# Fitting an antibody to an IS110 family transposase

The target is an IS110 family transposase from Enterobacterales, possibly just one domain of it: MCTLGIDVSKNKIDLCLLTAGPGGKKKHKVLTNEPAVARKVVDWLNAQKCVPESVTVVLEATGIYHENLAYGLHEAGVSVCMANPCRAREF

The starting binder is an antibody Fv: VH: EVQLQQSGPDLVKPGASVKISCKTSGYKISLYDAHWVKQSHGKSLEWIGGIDGLDDKTSYNQKFKDKATMTVDKSSSTGYMELRSLTSEDSAVYYCTRYIRLSENGGYLLYWGQGTLVTVSS VL: DIQMTQTTSSLSASLGDRVTITCSASQGVSGYLNWYQQKPDGTVKLLIYYADDLNSGVPSRFSGSGSGTDYSLTISNLEPEDIATYYCQQDSSSPSTFGGGTKLEIK

Predicted starting complex, target first:
Amino acid sequence: MCTLGIDVSKNKIDLCLLTAGPGGKKKHKVLTNEPAVARKVVDWLNAQKCVPESVTVVLEATGIYHENLAYGLHEAGVSVCMANPCRAREF
Amino acid sequence: EVQLQQSGPDLVKPGASVKISCKTSGYKISLYDAHWVKQSHGKSLEWIGGIDGLDDKTSYNQKFKDKATMTVDKSSSTGYMELRSLTSEDSAVYYCTRYIRLSENGGYLLYWGQGTLVTVSS
Amino acid sequence: DIQMTQTTSSLSASLGDRVTITCSASQGVSGYLNWYQQKPDGTVKLLIYYADDLNSGVPSRFSGSGSGTDYSLTISNLEPEDIATYYCQQDSSSPSTFGGGTKLEIK
């Protein structure tokens, strides 16, 4: 299973992907936070051989900058979890 | 849970058209590519084409470009394929699928609908 | 178009056997070679993608191998539910094309 952490800000998102298996690799990517960003995340996951339905995403953001991404990823079939912004361990 | 639910079987006359539907659940078709595959009785599978659910861009197997038209209705998360000018050679089972692009060079067909039997009477 | 050949159209084997199904392409497909299982009721499932990557939920007794033009699907311990027809597919060059299928029957 692939696990994806996303740090969401106004203008960009920072992706940290841990691919499946023992000794799985960490991969990083930065994308512009724009209306179509969910599709670009999905395309990147597929390129990393991570089927979206088998991915758990942890989003961390303050305010509303994550709403478009969270909704789009849920619609793509990704399991989306929100980190608690007040008490979460940092991204 | 992901499902691609296709419309039921059709018995149609030569020269008519048929439109097959493929309703997706567990994901929105607008986030993925949908591909269509034909299987004639006793024969292998043939790739018809694909449509990008986001921007409606299509790619057709040249064999089918004058036979099939693929469309997407984003609001209902449903793909469609219309087959026109039907002949007995169009009698087949038609599958819709969710395509996964691995790279610009290729991908695979991850989830498949149950298939729609089209029978063209003579 | 790339022609995909599955030389064996029908194959009989016993429960517990190791079964290998082969697929060859008329030109190299750079690993963009997928395997599908079609049950007698017409249901189609992806088994293996990109030559040797196992799809989620597929039993580990299924494996893929090969490169260039020559590819194989192996079932290491044949079970009753493996009665099906197996298709290879290349997606390296448009149009995507399929092999003719190998029907697997259990003695």

Heavy and light chain residues carry the prefixes H: and L:, and unprefixed residues belong to the target. Numbering runs sequentially along each chain, without following an antibody numbering scheme.

The site spans two helical stretches, one bearing R39, V42 and N46 and the other E75 and A76, along with a loop containing K49, V51 and E53. At the start, the first heavy chain loop, CDR-H1, lies against the helices. H:D33 and H:D52 form salt bridges with R39, while H:R98 pairs with E53 and L:D53 with K49.

Every structure and binding outcome here is predicted by modelling, not measured. Each trial is compared with the parent sequence, meaning the best design up to that point.

## H:D33W

What does D to W at heavy position 33 do? Predicted binding is improved. The aspartate's salt bridge to R39 gives way to a tryptophan that only grazes the arginine, and H:L31 loses its backbone hydrogen bond to R39 too. These losses do not explain the gain, but they show that this salt bridge is dispensable. H:W33 joins the parent sequence.

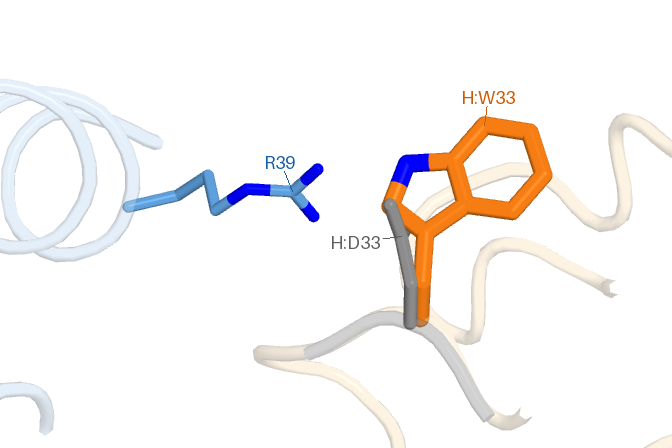
H:D33W beside R39, with the old side chain in gray, the new one in orange and the target in blue. Throughout, dashed lines are the polar contacts of just the one model drawn; the text follows the consensus of the predictions, so the two can differ.

## H:K28I, H:Y32I and H:D52R

How does the heavy chain take K to I at position 28, Y to I at 32 and D to R at 52? The modelled interface deteriorates sharply, with no reliable pose. In the parent, H:K28 holds E75, H:Y32 contacts V42 and A76, and H:D52 pairs with R39. An arginine facing R39 could repel it, though the trial cannot single out that substitution.

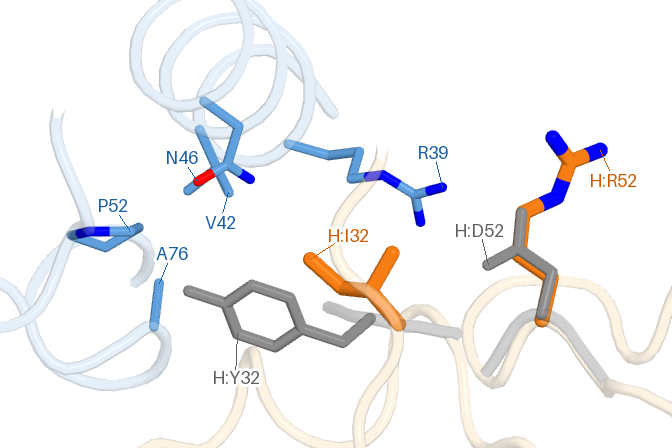
H:Y32I and H:D52R with R39, V42 and A76.

## H:Y111P

What follows from Y to P at heavy position 111? Predicted binding is greatly reduced, and the binder can no longer be placed with confidence. The tyrosine, in CDR-H3, rests against E53. Proline restricts the backbone and has no amide hydrogen to donate, so it may distort the loop.

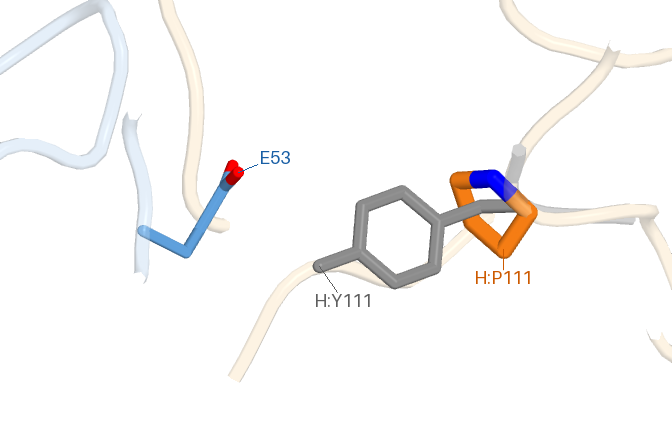
H:Y111P next to E53.

## H:L31Y, H:R98N and H:L102I

What about L to Y at heavy position 31, R to N at 98 and L to I at 102? The modelled interface is far worse, and its arrangement is uncertain. H:L31 packs against E75 and A76 in the parent, while H:L102 lies at the fringe. Neutral asparagine cannot replace the H:R98 salt bridge to E53, which is one plausible cost among these changes.

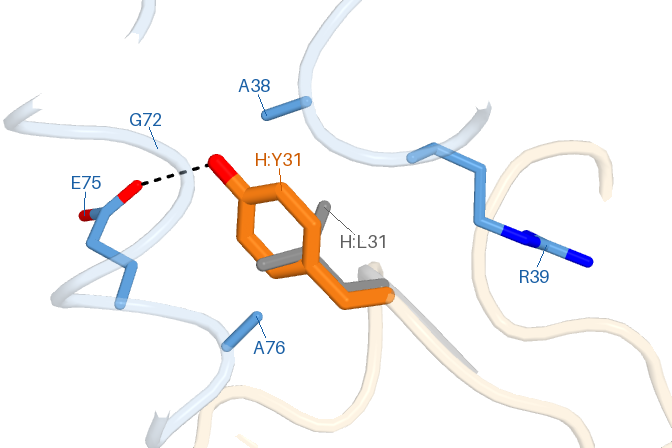
H:L31Y among A38, R39, G72, E75 and A76.

## H:Y27S, H:L31F and H:L54F

How does the design fare with Y to S at heavy position 27 and L to F at both 31 and 54? The modelled interface improves.

Where the tyrosine only brushed the target, H:S27 hydrogen bonds to E53 and sits against A76. H:F31 keeps the leucine's contacts with E75 and A76 and extends to A38, R39 and G72. H:F54 adds A36 to its contact with R39, and the unchanged H:L110 now meets V51.

Flat rings plausibly suit this surface because alanine and glycine leave room to approach the backbone. The credit cannot be divided, and all three substitutions are carried forward.

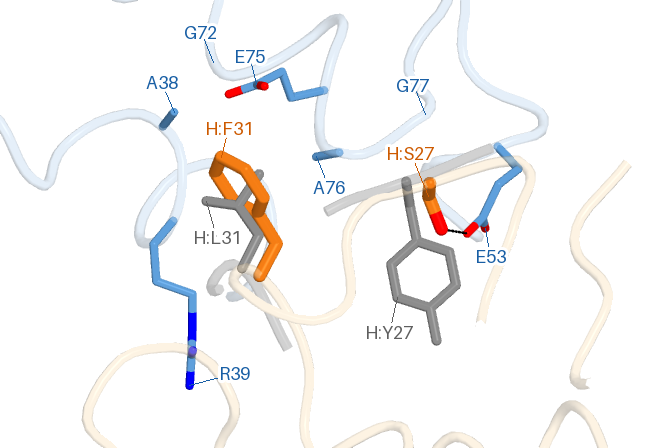
H:L31F and H:Y27S with A38, R39, E53, G72, E75 and A76.

## H:Y32S, H:D52G and H:L102I

What comes of Y to S at heavy position 32, D to G at 52 and L to I at 102? Predicted binding falls steeply, and no dependable complex emerges. The substitutions remove the ring against V42 and A76, delete the charge facing R39, and reshape a side chain that now touches K49. Any of these could contribute.

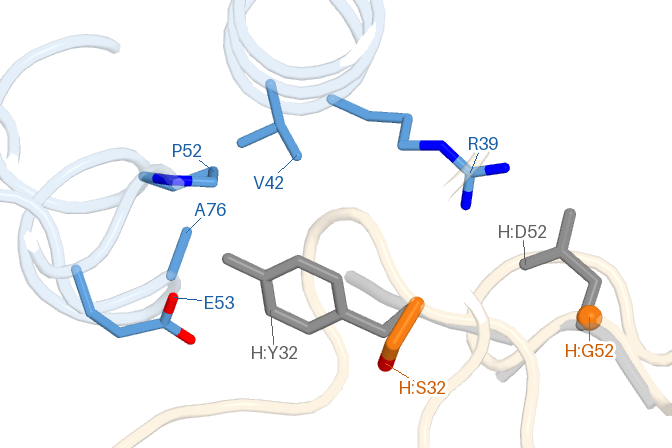
H:Y32S and H:D52G near R39, V42 and A76.

## H:G26D, H:F31I and H:Y111F

And G to D at heavy position 26, F to I at 31 and Y to F at 111? The modelled interface deteriorates severely, leaving the pose unresolved. Isoleucine probably cannot cover the broad patch under H:F31. However, the variant also replaces a flexible glycine near G77 and removes the hydroxyl of H:Y111, a residue that hydrogen bonds to E53 in this parent.

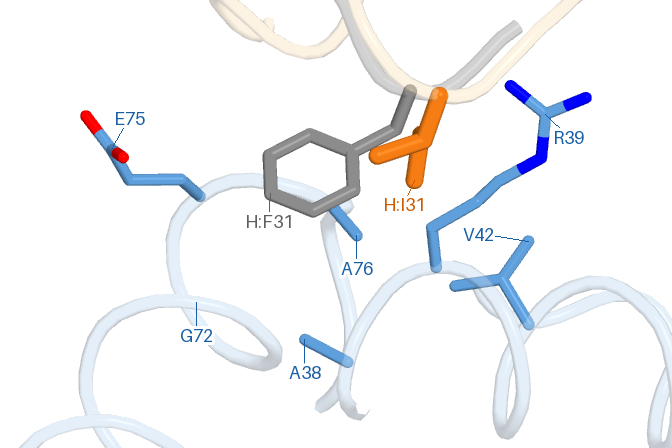
H:F31I with A38, R39, V42, G72, E75 and A76.

## H:F54E

What is the effect of F to E at heavy position 54? Predicted binding is reduced. Glutamate still packs against R39 and forms a salt bridge with it, and H:F31 gains a backbone hydrogen bond there. But the contact with A36 disappears, as does the packing of H:Y32 against A76. Nonpolar coverage seems to be worth more here than another charge pair, perhaps because charged groups must shed water to meet.

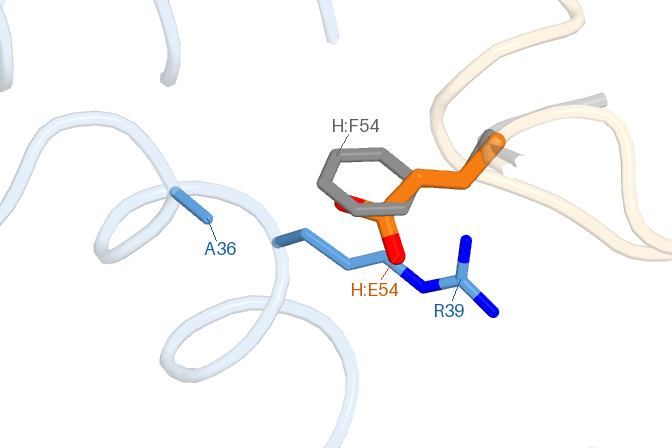
H:F54E beside A36 and R39.

## H:A34V

Does A to V at heavy position 34 make a difference? Predicted binding is essentially unchanged. Neither side chain keeps a steady contact with the target, so the extra bulk appears tolerated without adding anything. The parent sequence keeps its alanine.

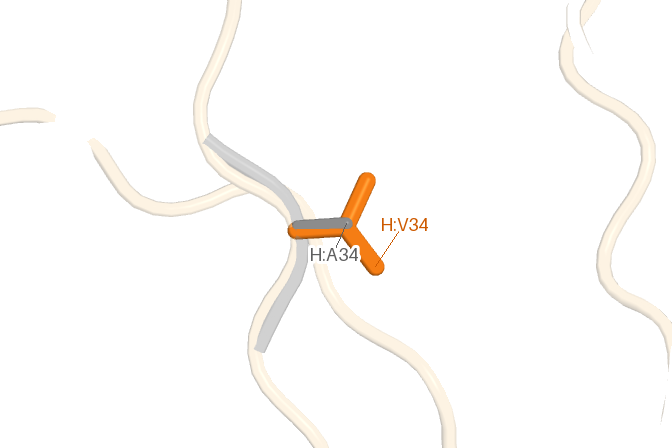
H:A34V, with no target residue close enough to draw.

## H:K28Y

What happens with K to Y at heavy position 28? The modelled interface deteriorates. Tyrosine preserves both the packing against E75 and the backbone-to-backbone hydrogen bond, but H:V2 loses touch with E53. Lysine's positive charge may suit these acidic surroundings better, although it forms no salt bridge in the model.

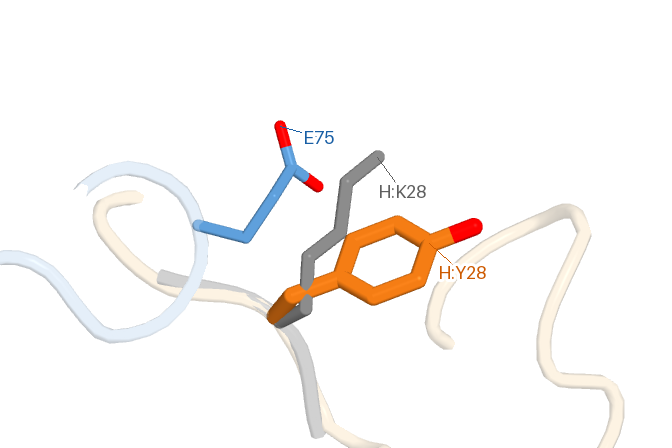
H:K28Y against E75.

## H:Y32N

How does Y to N at heavy position 32 turn out? Predicted binding is reduced. Tyrosine packs against V42 and A76 and hydrogen bonds to the A76 backbone, whereas the shorter asparagine makes no lasting contact. H:S27 picks up a hydrogen bond to that backbone but stops packing against A76, and H:F54 loses A36. The ring may help seat the surrounding loops in this parent.

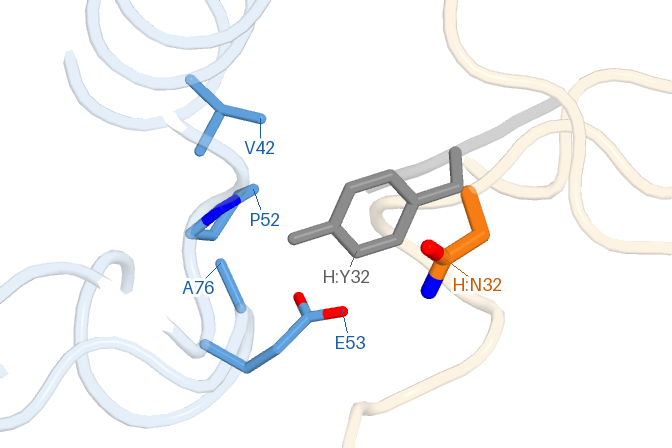
H:Y32N near V42, P52, E53 and A76.

## H:G26L, H:F54L and H:L110V

What results from G to L at heavy position 26, F to L at 54 and L to V at 110? The modelled interface is much poorer, with no trustworthy pose. Leucine at 54 belonged to earlier designs that docked, so it seems unlikely to explain this alone. Crowding near G77 at position 26, or a shorter reach toward V51 from position 110, may also matter.

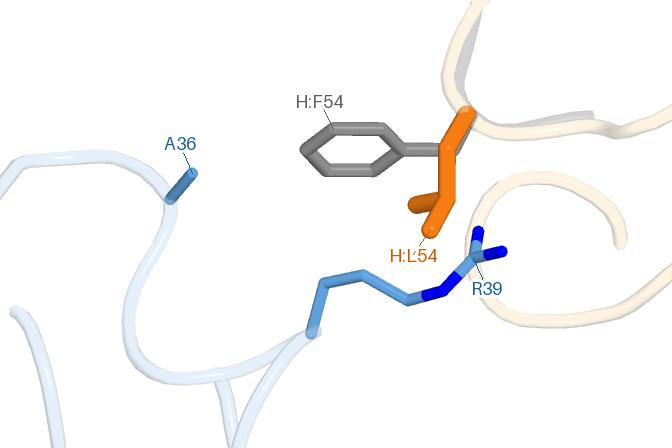
H:F54L beside A36 and R39.

## H:K28I, H:Y32V and L:D53T

What if K to I at heavy position 28 and Y to V at 32 accompany D to T at light position 53? Predicted binding drops heavily, and the model settles on no clear arrangement. The heavy chain substitutions replace the side chains lying against E75, V42 and A76, while threonine cannot keep the light chain's salt bridge to K49. Their separate costs are unknown.

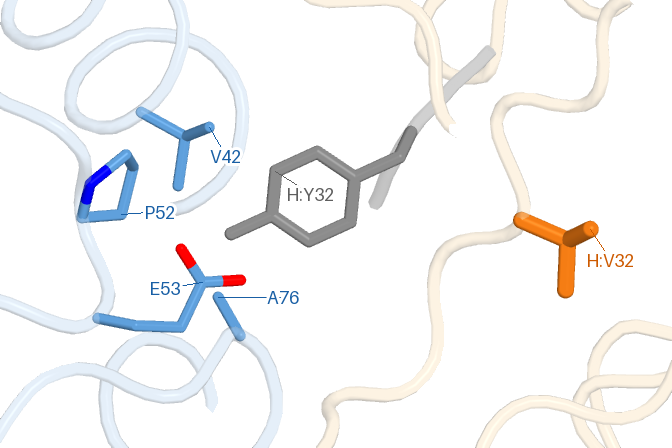
H:Y32V with V42, P52, E53 and A76.

## H:Y111N

Where does Y to N at heavy position 111 lead? The modelled interface improves. The tyrosine's hydrogen bond and packing with E53 are gone, and asparagine has no steady target contact.

The gains appear in CDR-H1. H:S30 makes a backbone hydrogen bond to R39, H:F31 reaches V42, and H:S27 trades packing against A76 for a hydrogen bond to its backbone. Meanwhile, H:Y32 lets go of V42 and the A76 backbone. Removing the bulky ring may let the binder settle differently, which would suggest that proline's problem here is its backbone geometry. H:N111 enters the parent sequence.

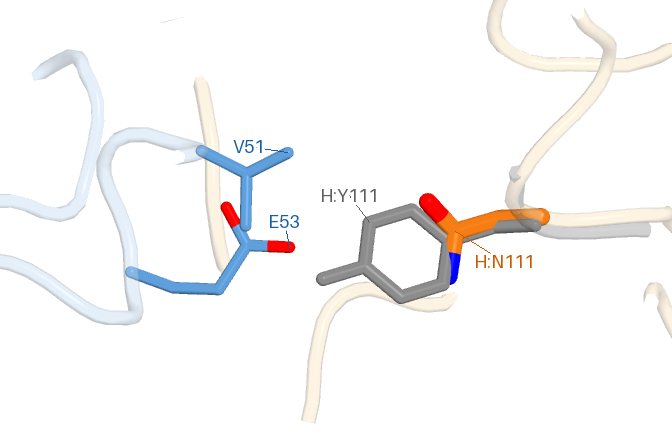
H:Y111N near V51 and E53.

## H:Y32F, H:R98K and H:L110I

How do Y to F at heavy position 32, R to K at 98 and L to I at 110 play out? Predicted binding is reduced. Each new residue behaves much like the old one: H:F32 skims R39, H:K98 pairs with E53, and H:I110 packs against V51. Elsewhere, though, H:S30 loses its hydrogen bond to R39 and H:F31 loses V42. Even conservative substitutions, taken together, seem able to shift the fit of CDR-H1.

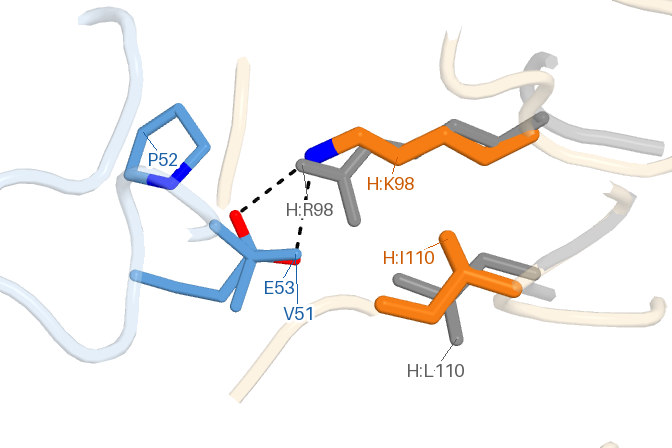
H:R98K and H:L110I with V51, P52 and E53.

## H:D52Y

What does D to Y at heavy position 52 bring? The modelled interface deteriorates drastically, and no convincing pose remains. This substitution alone replaces the salt-bridge partner of R39 with a bulky, neutral ring. Lost charge, crowding or both could be responsible, and the result fits the poor showing of arginine and glycine here in combined trials.

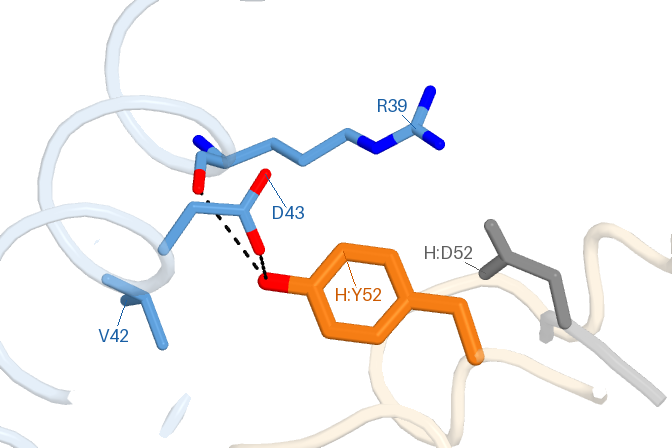
H:D52Y near R39, V42 and D43.

## H:F31M, H:Y32F and H:L102D

What of F to M at heavy position 31, Y to F at 32 and L to D at 102? Predicted binding is greatly reduced, and the binder adopts a different pose. H:M31 keeps V42 and A76 but leaves A38, R39, G72 and E75 for P52, E53, G77 and V78, with a backbone hydrogen bond to N46. H:F32 remains marginal, and H:D102 gives up the leucine's packing against K49 without forming a salt bridge. The ring at 31 may help fix the pose, though this trial does not isolate it.

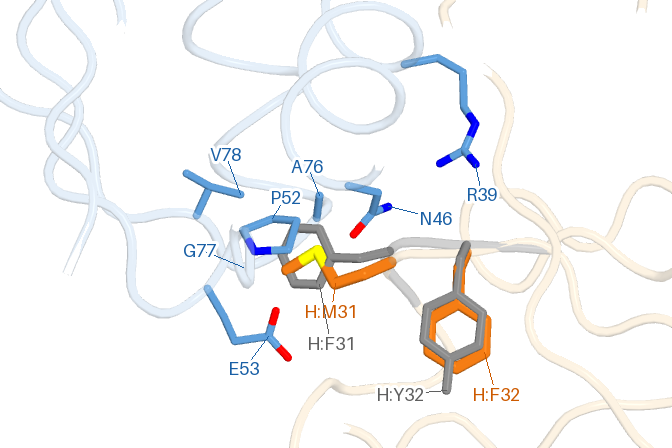
H:F31M and H:Y32F with R39, N46, P52, E53, A76, G77 and V78.

## H:D52L, H:R98I and L:D53G

How does the binder respond to D to L at heavy position 52, R to I at 98 and D to G at light position 53? Predicted binding is far weaker, with no well-defined complex. The salt-bridge partners of R39, E53 and K49 all become neutral. Losing this charge complementarity is a likely cause, although changing H:D52 can be very costly by itself.

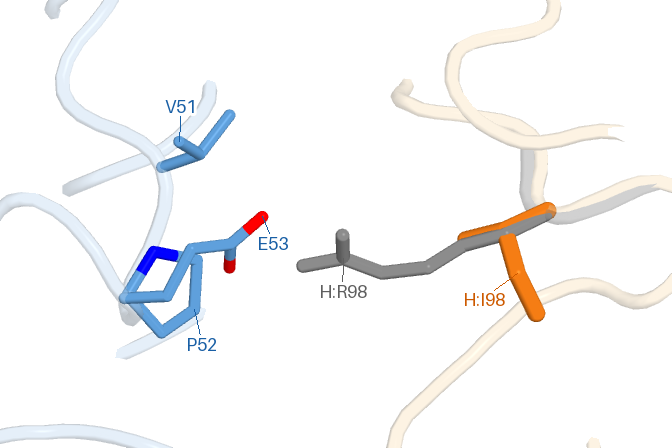
H:R98I beside V51, P52 and E53.

## What this target wants from a binder

The best design carries H:Y27S, H:L31F, H:D33W, H:L54F and H:Y111N. Its predicted binding is far better than that of the starting design, and its interface is modelled with confidence.

Its sequence is: VH: EVQLQQSGPDLVKPGASVKISCKTSGSKISFYWAHWVKQSHGKSLEWIGGIDGFDDKTSYNQKFKDKATMTVDKSSSTGYMELRSLTSEDSAVYYCTRYIRLSENGGYLLNWGQGTLVTVSS VL: DIQMTQTTSSLSASLGDRVTITCSASQGVSGYLNWYQQKPDGTVKLLIYYADDLNSGVPSRFSGSGSGTDYSLTISNLEPEDIATYYCQQDSSSPSTFGGGTKLEIK

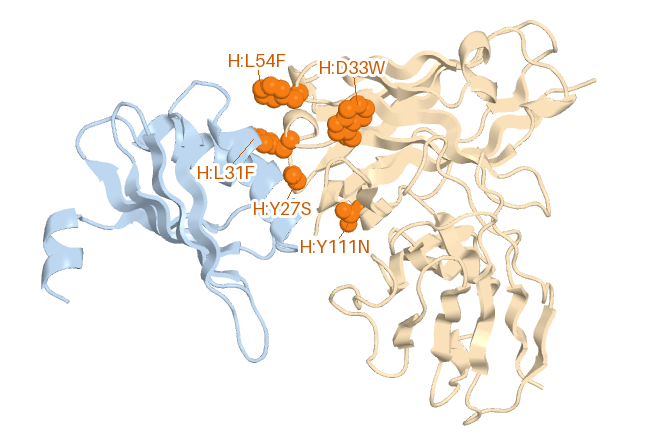
The whole final complex, with the target in pale blue, the binder in pale orange and side chains that differ from the start as orange spheres.

The predictions favor phenylalanine at H:31, spread over A38, R39, V42, G72, E75 and A76, and another at H:54, covering A36 and R39. Around them, a small serine at H:27 and the backbones of H:K28 and H:S30 supply hydrogen bonds. H:I100, H:L102, H:L110 and L:Y49 pack along the stretch from N46 to V51.

They also favor keeping aspartate at H:52 for R39, arginine at H:98 for E53 and aspartate at L:53 for K49. The evidence is strongest for H:52, since the other two are changed only in combinations. More salt bridges are not automatically better, as R39 is better served in these models by aromatic residues at H:33 and H:54 than by acids.

The substitutions to avoid, on these predictions, are proline at H:111, tyrosine at H:28 or H:52, glutamate at H:54 and, at least alongside H:Y111, asparagine at H:32. At H:111 they favor a small polar asparagine that makes no steady contact itself but appears to let CDR-H1 fit the helices better.